# Substitutions in a nanobody against an MmcQ-like protein

The target was an MmcQ-like protein: MLTEERFCKLALGFPEAVQSGHFDVTDFRVRGKIFATLRPKDGRAVVKLSPDEQRLLMETAAGQFEPIPGSWGQRGWTRVVLDMADEASVRHAMAMGWRSVAPKTLLQAAP

The starting binder was a nanobody, numbered sequentially rather than by an antibody scheme: QVQLVESGGGLVQAGGSLRLSCAASGYTNDIYLVGWFRQAPGKEREGVAAMFLEDDRTLYADSVKGRFTISRDKGKNTVYLQMDSLKPEDTATYYCAALSDSSDNPGDFQWGQGTQVTVSS

Co-folded model of the target and the binder:
């Protein structure tokens, strides 16, 4: 089980991660690119993955991740099932998303 | 620029064991995740196991938990999949896949060519 507050803290722990918002959706960005979002009203937490990353996590961390509906889910945008998710799995998923959009110079500086 | 070569597949009777190896070469220092996938004829490729190399955390599909173990040899850039208590349903081509920071396409796995595992009843 992961709280929305903890989800936010995890996202902001990545290098150069910033929080932004539009209406009732919070997003987390690195250099302008989104790697995670949160809609507190619905408890909807999302990480940006590739389709293959999504498939791997859905199958090896069953019950914790599912594609969002429609073409966005087909592109790899993945809902974190906060009630079922463990923090380490979510941290790794966020790291995959952050690495997919971060500039290479940040990747080379990452631990 | 990462190259992956699987080995260790073969024919085995139900209840038997196999150990698959995935040897990585090239720019291996930037690999941060290794996964095993499998694909049976007429089915979609599915994830089996994953290892995050930064902390050695492992994850497994429910269908293989308790039977399969992913591990690695840090000195040889090799990841293993120990498969015990094999069932006919485990028959598939097994693929090693890796994520690397040096990839031209972030988030895209580099795939090995696969090794066949056949489990007879």
């Amino acid at each position: 089980m992961l709280t929305e507050e903890r989800f936010c803290k995890l996202a902001l722990g990545f290098p150069e991660a910033v929080q932004s918002g539009h209406f009732d959706v919070t997003d987390f960005r690195v250099r302008g690119k989104i790697f995670a979002t949160l809609r507190p009203k619905d408890g909807r937490a999302v990480v940006k993955l590739s389709p293959d990353e999504q498939r791997l996590l859905m199958e090896t961390a069953a019950g914790q991740f599912e594609p969002i509906p429609g073409s966005w889910g087909q592109r790899g945008w993945t809902r974190v099932v906060l009630d079922m998710a463990d923090e380490a799995s979510v941290r790794h998923a966020m790291a995959m998303g952050w690495r997919s959009v971060a500039p290479k110079t940040l990747l080379q500086a990452a631990p | 620029q990462v190259q992956l070569v699987e080995s260790g597949g073969g024919l085995v009777q139900a209840g038997g064991s196999l150990r698959l190896s995935c040897a990585a070469s090239g720019y291996t220092n930037d690999i941060y995740l290794v996964g095993w996938f499998r694909q049976a004829p007429g089915k979609e490729r599915e994830g089996v196991a994953a290892m995050f190399l930064e902390d050695d955390r492992t994850l497994y599909a429910d269908s293989v938990k308790g039977r399969f173990t992913i591990s690695r040899d840090k000195g040889k850039n090799t990841v293993y999949l120990q498969m015990d208590s094999l069932k006919p349903e485990d028959t598939a081509t097994y693929y090693c896949a890796a994520l690397s920071d040096s990839s031209d396409n972030p988030g895209d796995f580099q795939w090995g060519q696969g090794t066949q595992v056949t489990v007879s009843s």

All structures and changes in binding were computed predictions, and none was checked by experiment.

1. The R57T mutant was predicted to bind far more tightly than the starting nanobody. In the binder's CDR2 loop, R57 had formed a salt bridge with target D86, hydrogen-bonded to target S89 and rested against target A88 and H92. Threonine kept only the H92 contact, and binder F109 also drew away from target E53. Lost contacts did not explain such a gain, although a long, charged arginine may have been costly to hold against this surface. The mutant became the parent sequence.

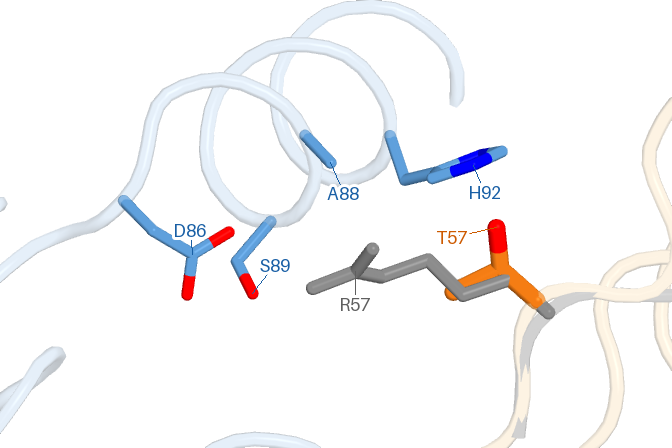
R57T beside target D86, A88, S89 and H92, with the old side chain in gray, the new one in orange and target residues in blue. Dashes in these pictures mark polar contacts in a single prediction; the description keeps to bonds found in a majority of the models.

2. D101T left predicted binding about the same. The aspartate, in the binder's CDR3, had paired with the positive charge of target R99 and leaned on target L107, whereas threonine only grazed them. Elsewhere, binder L59 reached target A61, and binder P106 left target S100. The salt bridge apparently brought little net benefit, as is common when water competes for both charges. The parent sequence was kept.

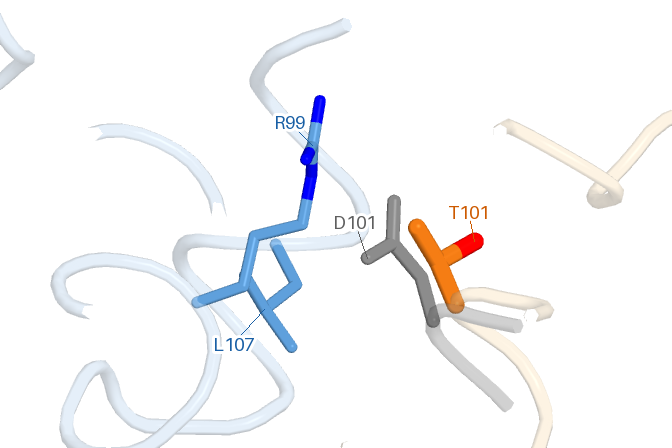
D101T with target R99 and L107.

3. With D55N/S102R, the nanobody was predicted to bind far more weakly than the parent sequence. Binder D55, in CDR2, had made a salt bridge to target R91 and a hydrogen bond to target H92, and neutral asparagine kept neither. In CDR3, serine had only brushed target K104, and arginine stayed similarly loose near target K104 and Q108. Binder R45 also lost a backbone hydrogen bond to target R55. The broken charge pair was a plausible cause, but the substitutions were not separated, and both were dropped.

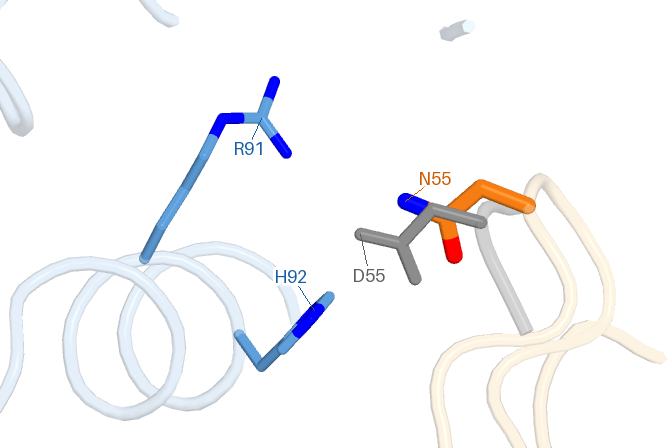
D55N with target R91 and H92.

4. L33V/F52W was predicted to bind worse and was set aside. Binder L33, in CDR1, had lain against target L56, which the shorter valine hardly reached. In CDR2, tryptophan retained the contacts of binder F52 with target H92 and M96 and added target L57. Among other shifts, binder E46 came close to the similarly negative target E59. Looser packing, the larger ring or this repulsion could each have contributed.

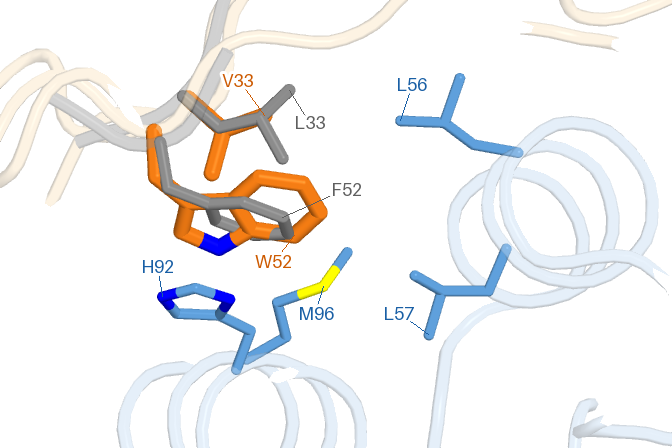
L33V/F52W among target L56, L57, H92 and M96.

5. Far weaker binding was predicted for L33P/E54D. In the parent sequence, binder L33 touched target L56, and binder E54 in CDR2 formed a salt bridge with target R91. The mutant could not be placed reliably on the target, so its contacts were unknown. Proline may have distorted CDR1, and the shorter aspartate may have fallen short of its partner. Neither was retained.

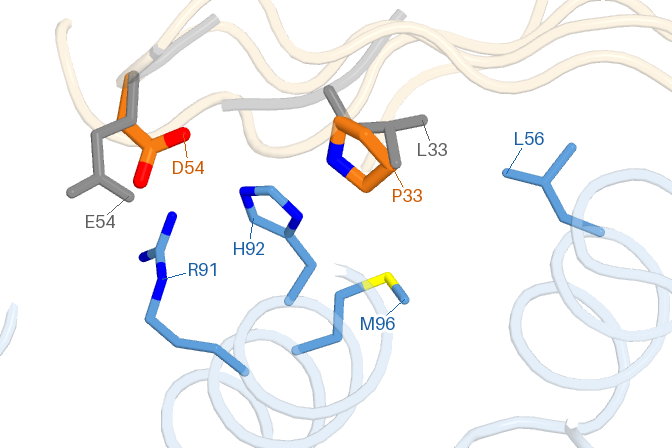
L33P/E54D with target L56, R91, H92 and M96.

6. The L59M/D101N mutant was predicted to bind more weakly, so the parent sequence stood. Methionine preserved the contact of binder L59, in CDR2, with target T60 and also reached target S89. Asparagine stayed against target L107 but exchanged the salt bridge to target R99 for a hydrogen bond. Since D101T had given up that bridge harmlessly, charge loss alone seemed a poor explanation. Methionine's flexibility might have mattered, but the contacts did not settle it.

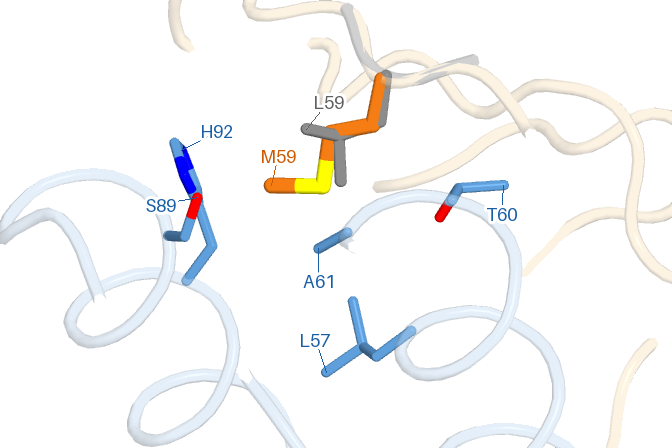
L59M with target L57, T60, A61, S89 and H92.

7. L33F/A50W was predicted to bind far worse and was discarded. Binder L33 in CDR1 and A50 in CDR2 had both converged on target L56. No dependable arrangement of the complex emerged with the aromatic replacements. Crowding was a reasonable inference, because two large rings had to fit where a leucine and a methyl group already met the target.

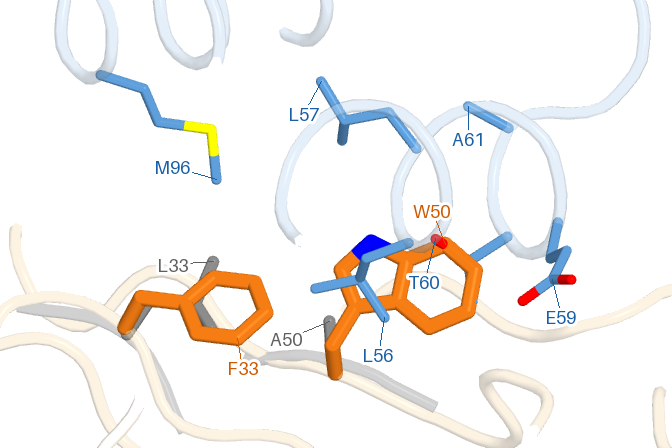
L33F/A50W laid onto the parent sequence's pose, with target L56, L57, E59, T60, A61 and M96.

8. F52H, on its own, was predicted to make the nanobody bind far more weakly. The phenyl ring of binder F52 had sat against target H92 and M96, a turn apart on one helix. With histidine, the binder's position became uncertain. Histidine is also a flat ring, but smaller and more polar, which suggested that this patch needed a hydrophobic partner. The phenylalanine stayed.

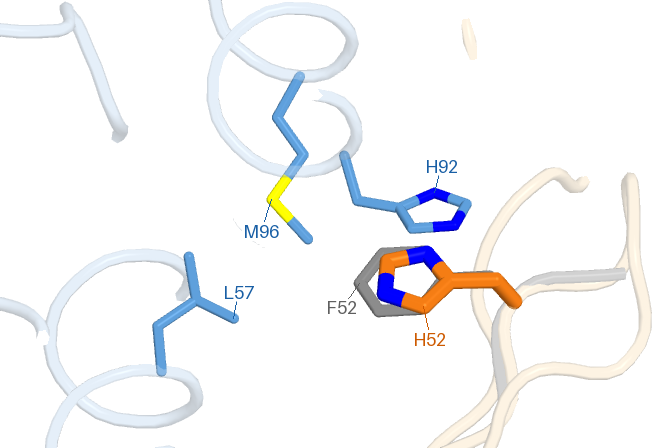
F52H superimposed on the parent sequence's pose, with target L57, H92 and M96.

9. For D55N/S102Y, the prediction was far worse binding. Asparagine again gave up the salt bridge to target R91 and the hydrogen bond to target H92. Tyrosine in CDR3 merely skimmed target K104 and Q108, adding little to serine's faint contact, and binder E46 approached the like charge of target E59. Two poor results with different residues at binder position 102 cast suspicion on the shared D55N, without isolating it. The parent sequence was unchanged.

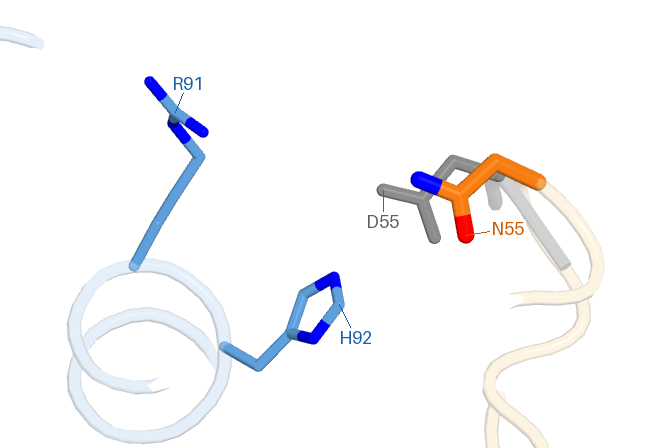
D55N alongside target R91 and H92.

10. F52L/L59F was predicted to bind far more weakly and went no further. Binder F52 had covered target H92 and M96, and binder L59 had met target T60. The mutant was modelled in a different pose, with leucine against target V25 and R39 and the new phenylalanine against target F23, D24 and V25. These contacts probably reflected a CDR2 surface that no longer suited the original site, though either substitution could have been responsible.

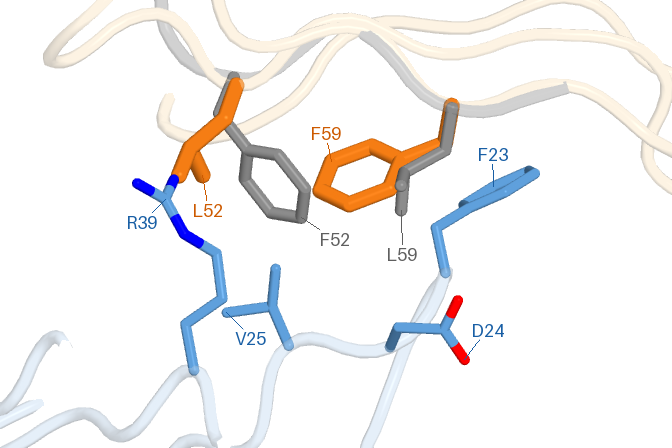
F52L/L59F with target F23, D24, V25 and R39, the earlier binder laid onto the new pose.

11. T57F/D101T was predicted to bind more tightly. Where binder T57 had touched only target H92, phenylalanine spread across target A88, S89 and H92. Threonine in CDR3 again lost the salt bridge and made only glancing contact with target R99 and L107, while binder E54 now paired with target R99 and binder L59 reached target A61. Because D101T alone had made no clear difference, the gain likely came from T57F, perhaps through broader uncharged contact with the helix. Both substitutions joined R57T's background to form the new parent sequence, with phenylalanine now at position 57.

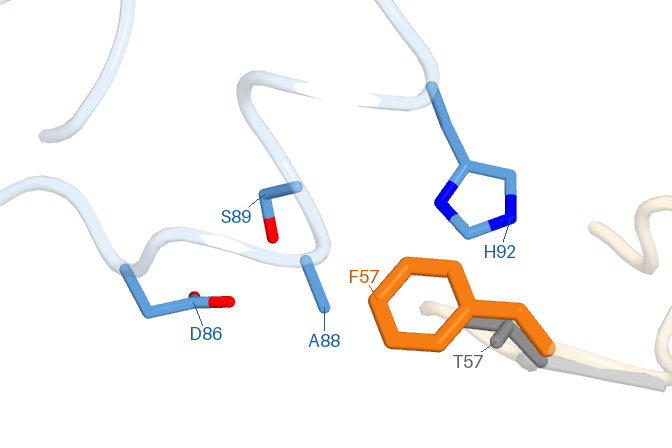
T57F with target D86, A88, S89 and H92.

12. The F52G/F109P mutant was predicted to bind far worse than this parent sequence. Glycine removed the ring that had covered target H92 and M96. In CDR3, binder F109 had contacted target D52 and L56, and proline held only the former. Binder L33 also lost target L56, and binder S103 lost its backbone hydrogen bond to target K104. Stripping hydrophobic contact from two helices plausibly explained the result, though the share of each substitution was unknown. Both were rejected.

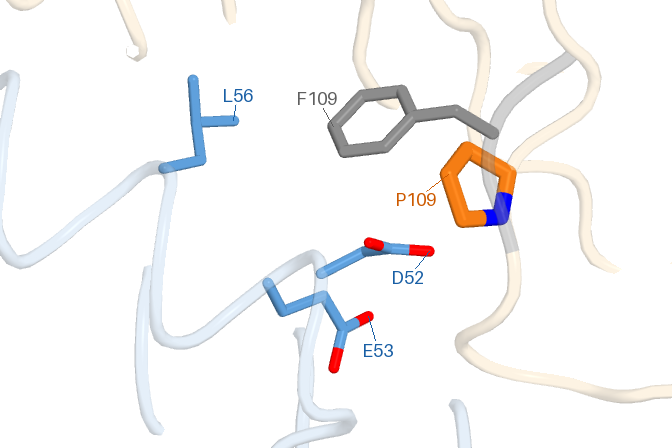
F109P with target D52, E53 and L56.

13. Tighter binding was predicted for S102F. Binder S102 had no stable partner in the parent sequence, but phenylalanine settled against target K104, L107 and Q108. Neighbouring binder T101 gained packing and a hydrogen bond with target R99, although the salt bridge from binder E54 to that arginine disappeared, as did the backbone hydrogen bond between binder S103 and target K104. Covering the leucine and the nonpolar stems of lysine and glutamine seemed to outweigh those losses. S102F entered the parent sequence.

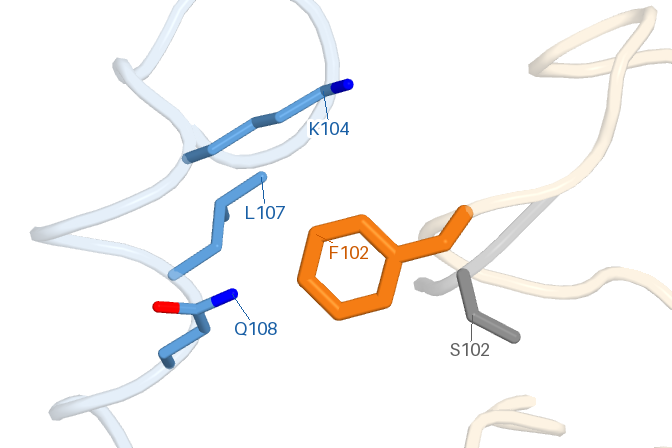
S102F with target K104, L107 and Q108.

14. L33W was predicted to bind far more weakly and was not kept. Leucine had contacted target L56, but tryptophan lay against target H92 and M96 instead. Binder F52 lost target M96 and picked up target A95, while binder Y32 lost both its hydrogen bond to target E53 and its contact with target M96. The large indole appeared to take surface from neighbours that were already using it well.

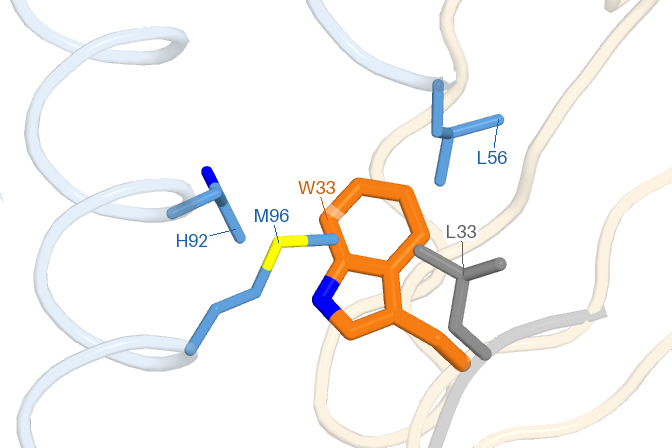
L33W with target L56, H92 and M96.

15. With G107A, the nanobody was predicted to bind worse. The backbone hydrogen bond from this CDR3 position to target S50 survived, and binder S103 regained its bond to target K104. However, binder Y32 parted from target E53 and M96, and binder D55 fitted less closely against target H92. Glycine permits backbone shapes that alanine disfavors, so the added methyl may have shifted how the binder sat. The parent sequence kept its glycine.

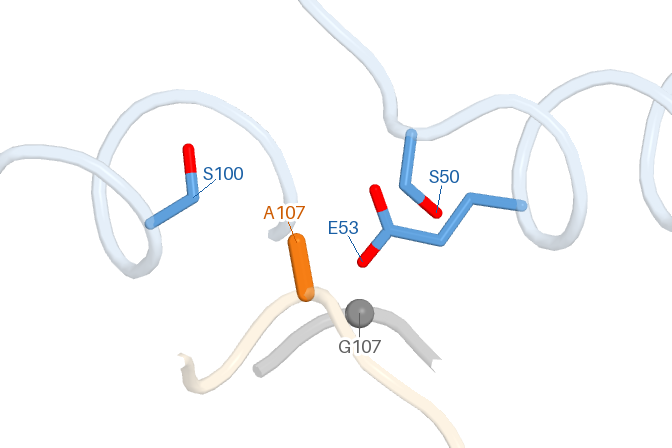
G107A with target S50, E53 and S100.

16. F57V was predicted to bind about as tightly as the parent sequence, which was retained. Valine preserved phenylalanine's contacts with target A88 and H92 but not S89. Binder D55 lost its packing against target H92, and binder T101 its hydrogen bond to target R99. An aromatic ring thus seemed unnecessary here, since a smaller hydrophobic side chain served about equally well.

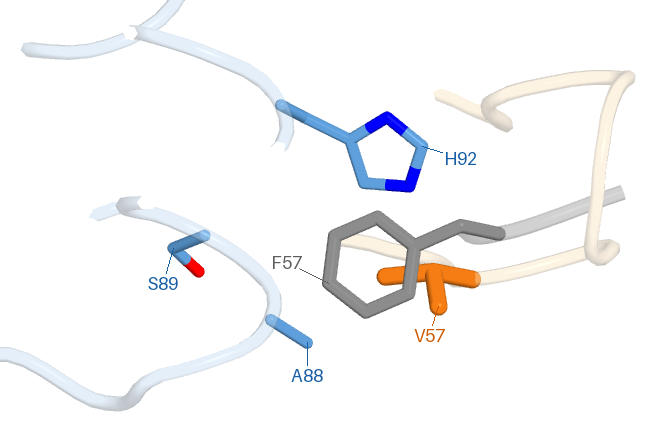
F57V with target A88, S89 and H92.

The best design overall was mutant 13, which carried R57F/D101T/S102F relative to the starting nanobody and was predicted to bind far more tightly than it, with a confidently modelled interface.

Its sequence was: QVQLVESGGGLVQAGGSLRLSCAASGYTNDIYLVGWFRQAPGKEREGVAAMFLEDDFTLYADSVKGRFTISRDKGKNTVYLQMDSLKPEDTATYYCAALSTFSDNPGDFQWGQGTQVTVSS

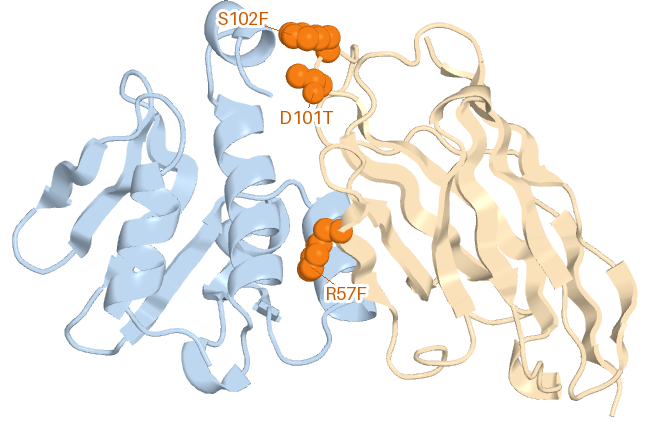
The whole final complex, with the target in pale blue, the binder in pale orange and the side chains of R57F/D101T/S102F as orange spheres.

Taken together, the predictions favored a closely fitted hydrophobic centre. Binder L33, F37, A50 and F109 gathered around target L56, binder F52 covered target H92 and M96, and binder L59 met target T60 and A61. Every mutant that altered binder L33 or F52 was predicted to bind worse. L33W and F52H showed this individually, arguing for a medium aliphatic side chain at the first and a nonpolar ring at the second. The support for keeping binder A50, L59 and F109 came only from paired substitutions.

The predicted gains lay around that centre. Binder position 57 did best with phenylalanine or valine against target A88 and H92, and binder position 102 with phenylalanine against target K104, L107 and Q108. Binder position 101 accepted aspartate or threonine, whereas aspartate at binder position 55, facing target R91 and H92, appeared worth preserving, as did glycine at binder position 107. The predictions disfavored arginine at binder position 57 despite its salt bridge, and they disfavored mutants that crowded the hydrophobic centre, hollowed it out or made it more polar.